# Reading an antibody's interface with a DUF4911 protein

The starting design is an antibody Fv that sits against a helix and neighbouring loops of its target, a DUF4911 domain-containing protein from Planctomycetota.

Target: MEFQTVGQEKDRFYSRLSMIPGIRPMPSVGDWILLQVARPAEVARRVARKFDATIISVPRHVDGAVRVTVRDPKTNERLLRTLREAVA

Starting design: VH: QVQLVESGGGVVQPGRSLRLSCAASGFTFRYDPMHWVRQAPGKGLEWVAIIGLANDDKYYADSVKGRFTISRDNSKNTLHLQMNSLRAEDTAIYYCARQEYFLTSDYVARAMGVWGQGTTVTVSS VL: QSVLTQPPSVSEAPRQRVTISCSGSSSKFRNMYVNWYQQFPGKAPKLLIYYNNQRPSGVSDRFSGSKSGTSASLAISGLQSEDEAYYYCAALDSSRNVWVFGGGTKLTVL

Structure prediction before any mutation:
């Protein structure tokens, strides 16, 4: 039923992330998006309570950021709601 | 150097339409949310609209909903404002602005950090 | 929708300190973050303060911001003739993804 490519879903997810107060998505290549957030360890913890650890991580060499994996549209919508709560 | 240049302003009669453009350079346009803000003669700033990367992420001030459409052409690095059913109170200088982000200890703040010079729209009989 | 109220004008002598207030009309204002913009006649606005009290790079420490519950303030110390401009507070209504500007305050340096 869905005809979106992975690239189209990533663009949709990116755009939705850019509308969440407290988050700055950053351009990337691949199936993940780097998000600038305050207190990234806390944000990652709050998100991980509702997902497994592979959905979000804190990169070792980038301050003030989390890395989120782009998944299917349903999972990404759950992630958007969870991220909105986690950065509030 | 980041630069925004508006165009398309002019003098039109009430009920008519105008299309404004904002040409962007010096940054990767497609990823940044973009705004329109207007200022009537002798008056303050009024926020008009924002657009994200995707077509569906558009938000408007109540004063322009249903009459104005914000859009972007990422292949041409251009932001647009289609203004229909124009009224005298739409007379203003129209600015485009790029959203900027600022990391703080407890929040990622956002503001309109880069502005164009504006283009003037006059709606009169 | 929220309304941000500013005095229409303030004035003060050179080298003195002035404050410009910004008050929100709704309870939502308590959880909003305030930005301040400076605008000289005939020019585009310039971001002066973000996140209630933070200065972007290049803005003099003579400018400071604060926010308490229902009110925000911009303070300018060591007033100079070059500070004569309009000043606008702004806030994001995050539930609607819309920005609101205050009516603006004209600063005159006597």
């Amino acid at each position: 039923m869905e005809f979106q490519t992975v690239g189209q879903e990533k663009d949709r997810f990116y755009s939705r992330l850019s509308m969440i107060p407290g988050i700055r998505p950053m351009p990337s290549v691949g199936d993940w998006i780097l998000l600038q957030v305050a207190r990234p360890a806390e944000v990652a913890r709050r998100v991980a309570r509702k997902f497994d650890a592979t959905i979000i991580s804190v990169p070792r060499h980038v301050d003030g950021a989390v890395r989120v994996t782009v998944r299917d549209p349903k999972t990404n919508e759950r992630l958007l709601r969870t991220l909105r709560e986690a950065v509030a | 150097q980041v630069q925004l240049v508006e165009s398309g302003g002019g003098v039109v009669q009430p009920g008519r339409s105008l299309r404004l453009s904002c040409a962007a350079s010096g940054f990767t346009f497609r990823y940044d949310p973009m705004h329109w803000v207007r200022q009537a003669p002798g008056k303050g700033l009024e926020w008009v609209a924002i657009i994200g990367l995707a077509n569906d992420d558009k938000y408007y001030a109540d004063s322009v909903k249903g009459r104005f459409t914000i859009s972007r052409d990422n292949s041409k690095n251009t932001l647009h404002l289609q203004m229909n059913s124009l009224r005298a109170e739409d007379t203003a200088i129209y600015y485009c602005a790029r959203q900027e982000y600022f990391l703080t200890s407890d929040y990622v703040a956002r503001a309109m950090g880069v502005w164009g010079q504006g283009t003037t729209v006059t709606v009169s009989s | 929708q929220s309304v941000l109220t500013q005095p229409p004008s303030v004035s003060e002598a050179p080298r003195q300190r002035v404050t410009i207030s910004c008050s929100g009309s709704s309870s939502k204002f308590r959880n909003m973050y305030v930005n301040w913009y400076q605008q000289f006649p005939g020019k585009a606005p310039k971001l002066l303060i973000y996140y209630n009290n933070q200065r972007p790079s290049g803005v003099s420490d003579r400018f400071s911001g604060s926010k308490s519950g229902t009110s925000a303030s911009l303070a300018i110390s060591g007033l100079q003739s070059e500070d004569e401009a309009y000043y606008y507070c702004a806030a994001l209504d995050s539930s609607r993804n819309v920005w609101v500007f205050g009516g603006g305050t004209k600063l005159t340096v006597l």

Numbering is sequential along each chain. The first two heavy-chain binding loops mainly meet the target helix from Asp11 to Met19. The third covers the following loop and reaches target Gln36 to Arg39, while light-chain Ser94 touches target Pro21.

Every structure and binding outcome here comes from computation, not experiment. Each design is built from and compared with the reference, the best design so far.

## Design 1

What about heavy-chain E100W+Y107G? Glu100 has no steady target contact, while Tyr107 rests on target Pro21 and Gly22. How does this design compare with the reference?

Result: It is predicted to bind far worse, and is dropped. No reliable pose emerges. Losing the ring may cost packing, but the bulky tryptophan could also be responsible.

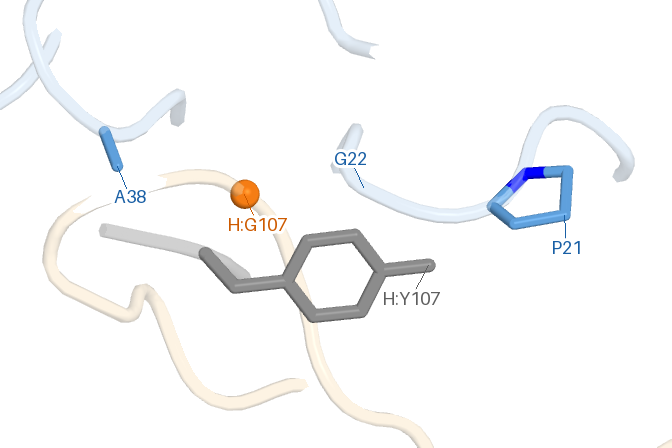
Heavy-chain Y107G overlaid near target Pro21, Gly22 and Ala38, with the old side chain gray, the new orange and the target blue. These views use one predicted model apiece and draw its polar contacts as dashes; the description keeps to bonds found in a majority of the models.

## Design 2

Heavy-chain R30N+Y101R replaces an arginine salt-bridged to target Asp11 and a tyrosine lying against target Arg24. What happens to binding?

Result: Predicted binding falls sharply, so the reference stands. The pose is uncertain. A lost charge pair or repulsion from target Arg24 could contribute.

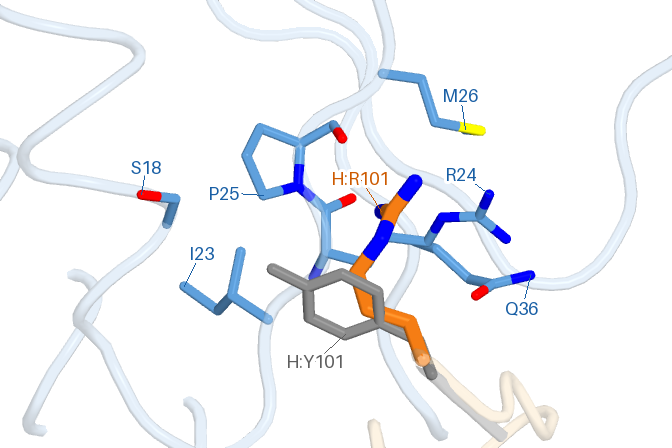
Heavy-chain Y101R overlaid near target Ser18, Ile23 and Arg24.

## Design 3

Heavy-chain G52S+Y101S changes that same tyrosine and a glycine grazing target Ser15, Ser18 and Met19. Is this enhancing, neutral or detrimental?

Result: Strongly detrimental to predicted affinity, and not kept. Without a dependable pose, we can only suspect crowding at heavy-chain position 52 or lost aromatic packing at 101.

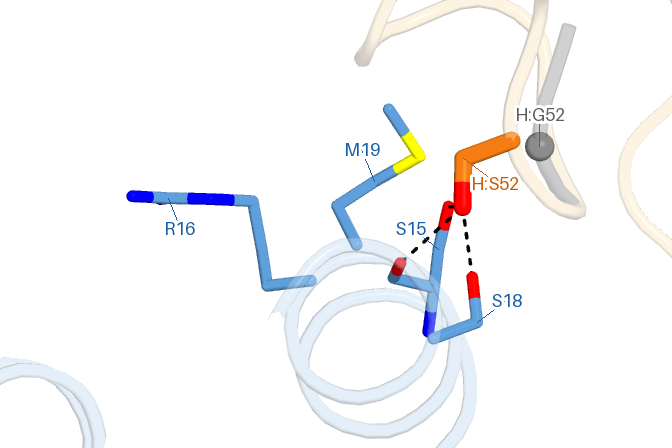
Heavy-chain G52S beside target Ser15, Ser18 and Met19.

## Design 4

Consider heavy-chain Y31W+R110Y. Tyr31 touches target Tyr14 and Pro27, while Arg110 hydrogen-bonds to the target backbone at Ser18, Ile20 and Ile23. Does the design bind better, worse or comparably?

Result: Far worse, by prediction, and it is set aside. No convincing complex forms in the model. Either new ring may fit poorly.

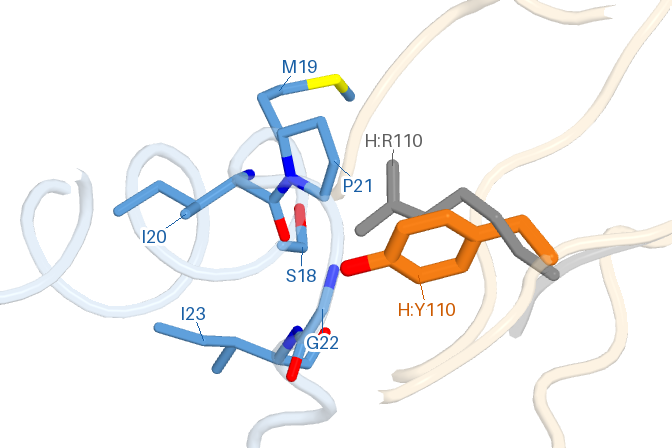
Heavy-chain R110Y overlaid near target Ser18, Ile20 and Ile23.

## Design 5

Heavy-chain Y31A+I50M removes the ring touching target Tyr14 and Pro27 and replaces an isoleucine against target Met19. Which way does binding move?

Result: It is expected to drop steeply, leaving the reference unchanged. The pose is unresolved, but either substitution could loosen hydrophobic packing.

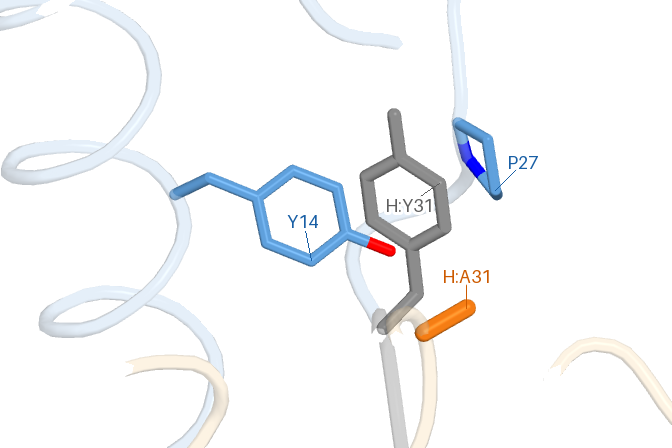
Heavy-chain Y31A overlaid near target Tyr14 and Pro27.

## Design 6

Heavy-chain L53K replaces a leucine that lies against target Asp11, Tyr14 and Ser15 and makes a backbone hydrogen bond to that serine. How would you classify the effect?

Result: Enhancing for predicted affinity, and this becomes the reference. Lysine keeps those contacts and forms a salt bridge with target Asp11, while heavy-chain Arg30 loses its own. Lysine probably suits the site because it packs with its carbon chain and pairs charges with its tip.

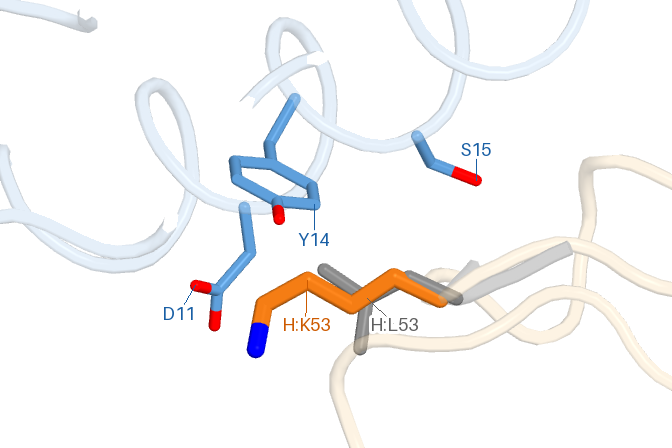
Heavy-chain L53K beside target Asp11, Tyr14 and Ser15.

## Design 7

Take heavy-chain Y101F + light-chain N31R. In the reference, the tyrosine touches target Arg24 and hydrogen-bonds to the target Ser18 backbone; the asparagine has no steady target contact. How does binding compare?

Result: It is predicted to be better, and both substitutions carry forward. Phenylalanine keeps the packing without the hydrogen bond, and the new arginine finds no lasting target partner. These contacts do not explain the gain, and neither substitution can be credited alone.

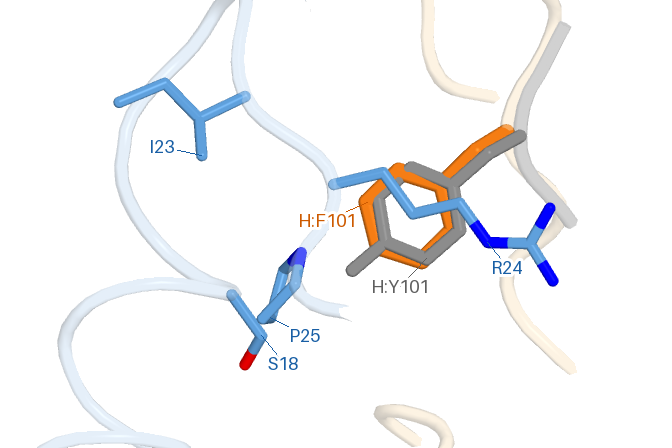
Heavy-chain Y101F beside target Ser18, Ile23 and Arg24.

## Design 8

Heavy-chain Y31R+I50R puts arginines where tyrosine meets target Tyr14 and Pro27 and isoleucine meets target Met19. What happens to binding?

Result: Computed binding goes down a long way, and neither is kept. The antibody cannot be placed reliably. These largely nonpolar patches may accommodate charge poorly.

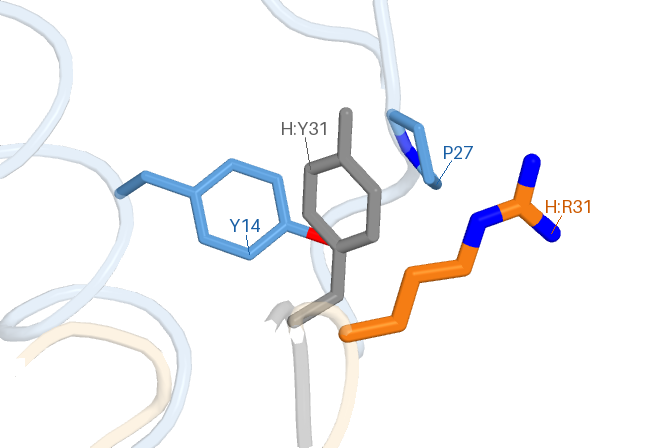
Heavy-chain Y31R overlaid near target Tyr14 and Pro27.

## Design 9

Heavy-chain Y31W+Y107F alters two rings. The first touches target Tyr14 and Pro27; the second covers target Pro21 and Gly22 and now hydrogen-bonds to that glycine's backbone. Enhancing, neutral or detrimental?

Result: Highly detrimental in the prediction, so the reference holds. There is no trustworthy pose. Extra bulk at heavy-chain position 31 or the missing hydroxyl at 107 may be the cause.

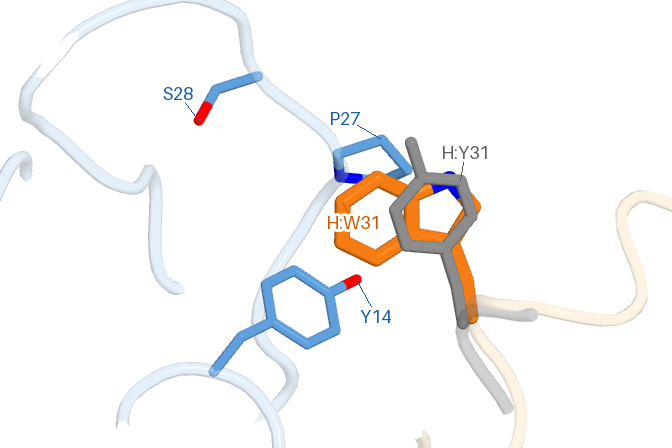
Heavy-chain Y31W overlaid near target Tyr14, Pro27 and Ser28.

## Design 10

Heavy-chain D57E lengthens an aspartate that hydrogen-bonds to target Ser15 and nestles against target Ser15, Arg16 and Met19. How does this compare with the reference?

Result: It is predicted to bind far worse, and aspartate stays. Glutamate keeps the packing and gains a salt bridge to target Arg16, but loses the hydrogen bond. This suggests that precise reach matters more here than an added charge pair.

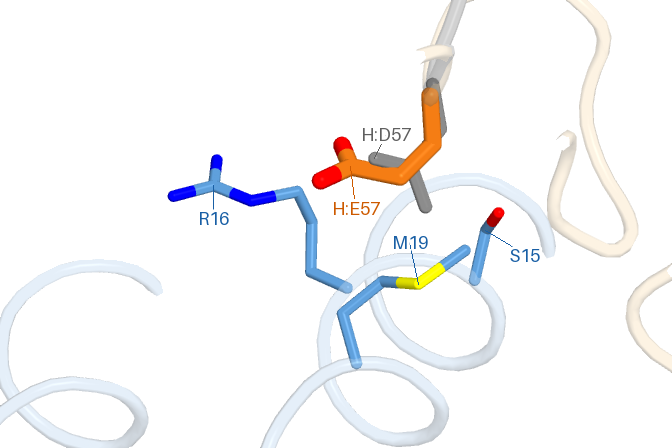
Heavy-chain D57E beside target Ser15, Arg16 and Met19.

## Design 11

Heavy-chain P33H replaces a proline that only brushes target Ser18. Does binding rise, fall or stay put?

Result: It is expected to fall greatly, so proline remains. No clear pose is found. Histidine may crowd the helix, or the antibody loop may need proline's rigidity.

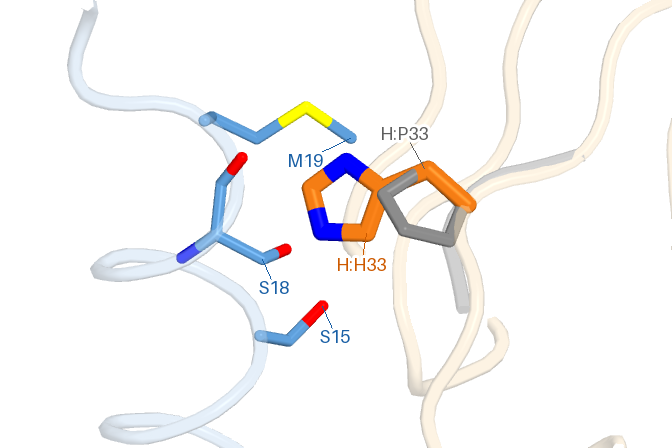
Heavy-chain P33H overlaid near target Ser15, Ser18 and Met19.

## Design 12

Light-chain N97R changes an asparagine in glancing contact with target Met19. How would you classify this one?

Result: Strongly detrimental to modelled affinity, and it is discarded. Placement is uncertain, but a long, positive side chain might be crowded or repelled near target Arg16 and Arg84.

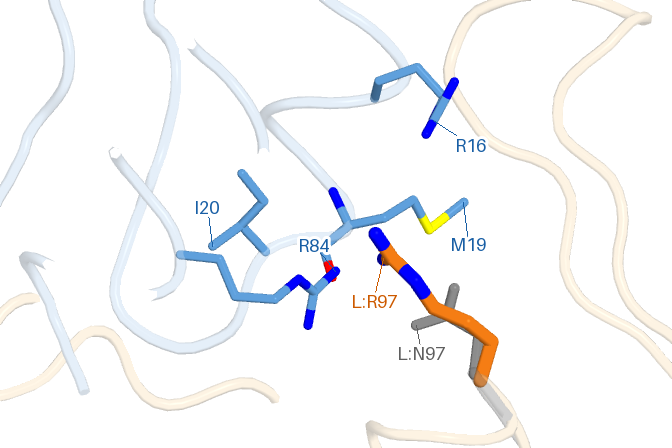
Light-chain N97R overlaid near target Arg16, Met19 and Arg84.

## Design 13

Heavy-chain Y31R+D106N replaces the tyrosine against target Tyr14 and Pro27 and an aspartate now just skimming target Ala38 and Arg39. Better, worse or comparable?

Result: Predicted binding is far worse, with no settled pose, and the reference stays. Every replacement of heavy-chain Tyr31 accompanies a large loss, suggesting that its ring fits closely, although none is tested alone.

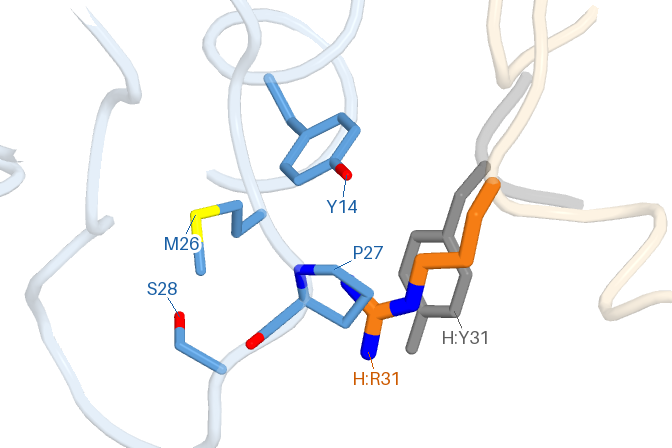
Heavy-chain Y31R overlaid near target Tyr14, Met26 and Pro27.

## Design 14

Heavy-chain D57Q puts a neutral amide where aspartate hydrogen-bonds to target Ser15 and touches target Arg16 and Met19. What happens to binding?

Result: It is predicted to decline steeply, and aspartate is retained. No credible pose appears. Glutamine and glutamate are both one carbon longer than aspartate, so length is a plausible shared problem.

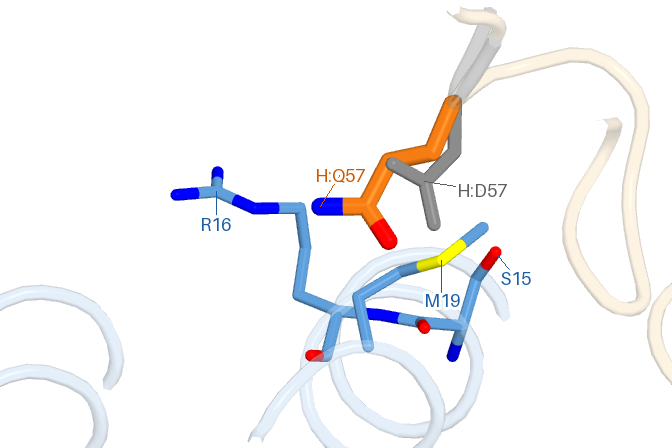
Heavy-chain D57Q overlaid near target Ser15, Arg16 and Met19.

## Design 15

Heavy-chain F101W+R110M enlarges the ring against target Arg24 and replaces the arginine hydrogen-bonded to the target backbone at Ser18, Ile20 and Ile23. Is this enhancing, neutral or detrimental?

Result: Enhancing for predicted affinity, and both are kept. Tryptophan touches target Ser18 and Arg24 and hydrogen-bonds to the target Ile23 backbone. Methionine lies against target Met19, Ile20 and Pro21.

Nearby, heavy-chain Gln99 gains a hydrogen bond to the target Ser18 backbone, light-chain Leu92 meets target Pro21, and light-chain Ser94 makes a backbone hydrogen bond to target Arg84. Heavy-chain Val108 loses contact with target Gln36. The pair probably adds nonpolar packing while other groups take over some of arginine's hydrogen bonding, though the two contributions cannot be separated.

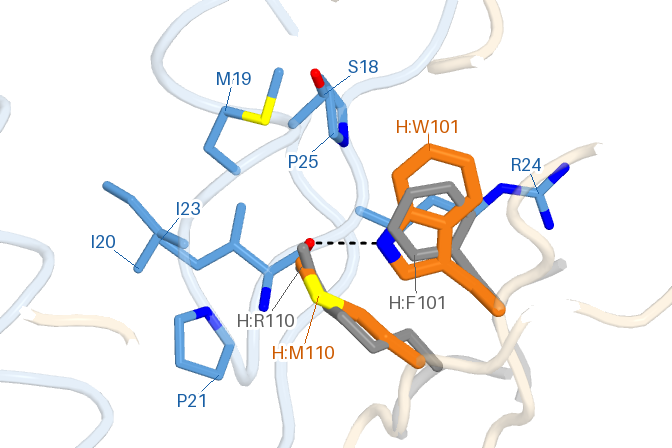
Heavy-chain F101W+R110M beside target Ser18, Met19, Pro21, Ile23 and Arg24.

## What does this target want?

Design 15 is the overall best, predicted to bind far better than the start, with a confidently modelled interface. It carries heavy-chain L53K+Y101W+R110M and light-chain N31R.

Final design: VH: QVQLVESGGGVVQPGRSLRLSCAASGFTFRYDPMHWVRQAPGKGLEWVAIIGKANDDKYYADSVKGRFTISRDNSKNTLHLQMNSLRAEDTAIYYCARQEWFLTSDYVAMAMGVWGQGTTVTVSS VL: QSVLTQPPSVSEAPRQRVTISCSGSSSKFRRMYVNWYQQFPGKAPKLLIYYNNQRPSGVSDRFSGSKSGTSASLAISGLQSEDEAYYYCAALDSSRNVWVFGGGTKLTVL

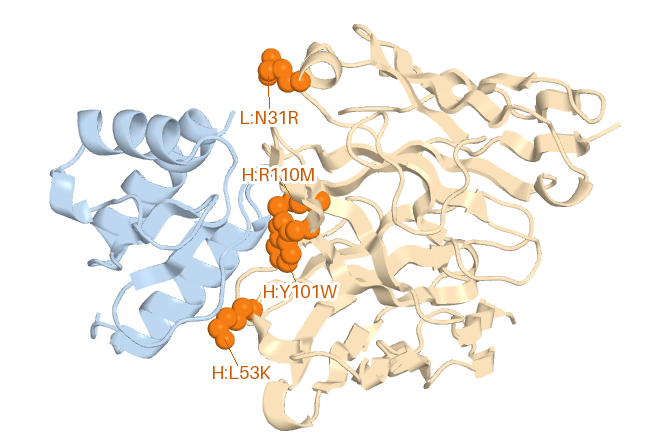
The whole final complex, with the target pale blue, the binder pale orange and side chains that differ from the start as orange spheres.

Along the target helix, the predictions favor lysine at heavy-chain 53, pairing with target Asp11, and a short aspartate at heavy-chain 57, reaching target Ser15. Single substitutions support both choices.

Over the following loop, they favor an aromatic ring at heavy-chain 101 against target Arg24, best as tryptophan combined with a flexible, nonpolar methionine at heavy-chain 110. They also favor keeping heavy-chain Tyr31, Ile50 and Tyr107 against target Tyr14, Met19 and Pro21, respectively. All this evidence comes from paired substitutions.

The predictions argue against longer side chains at heavy-chain 57, histidine at heavy-chain 33 and arginine at light-chain 97. A residue that makes little contact with the target does not necessarily have room to grow.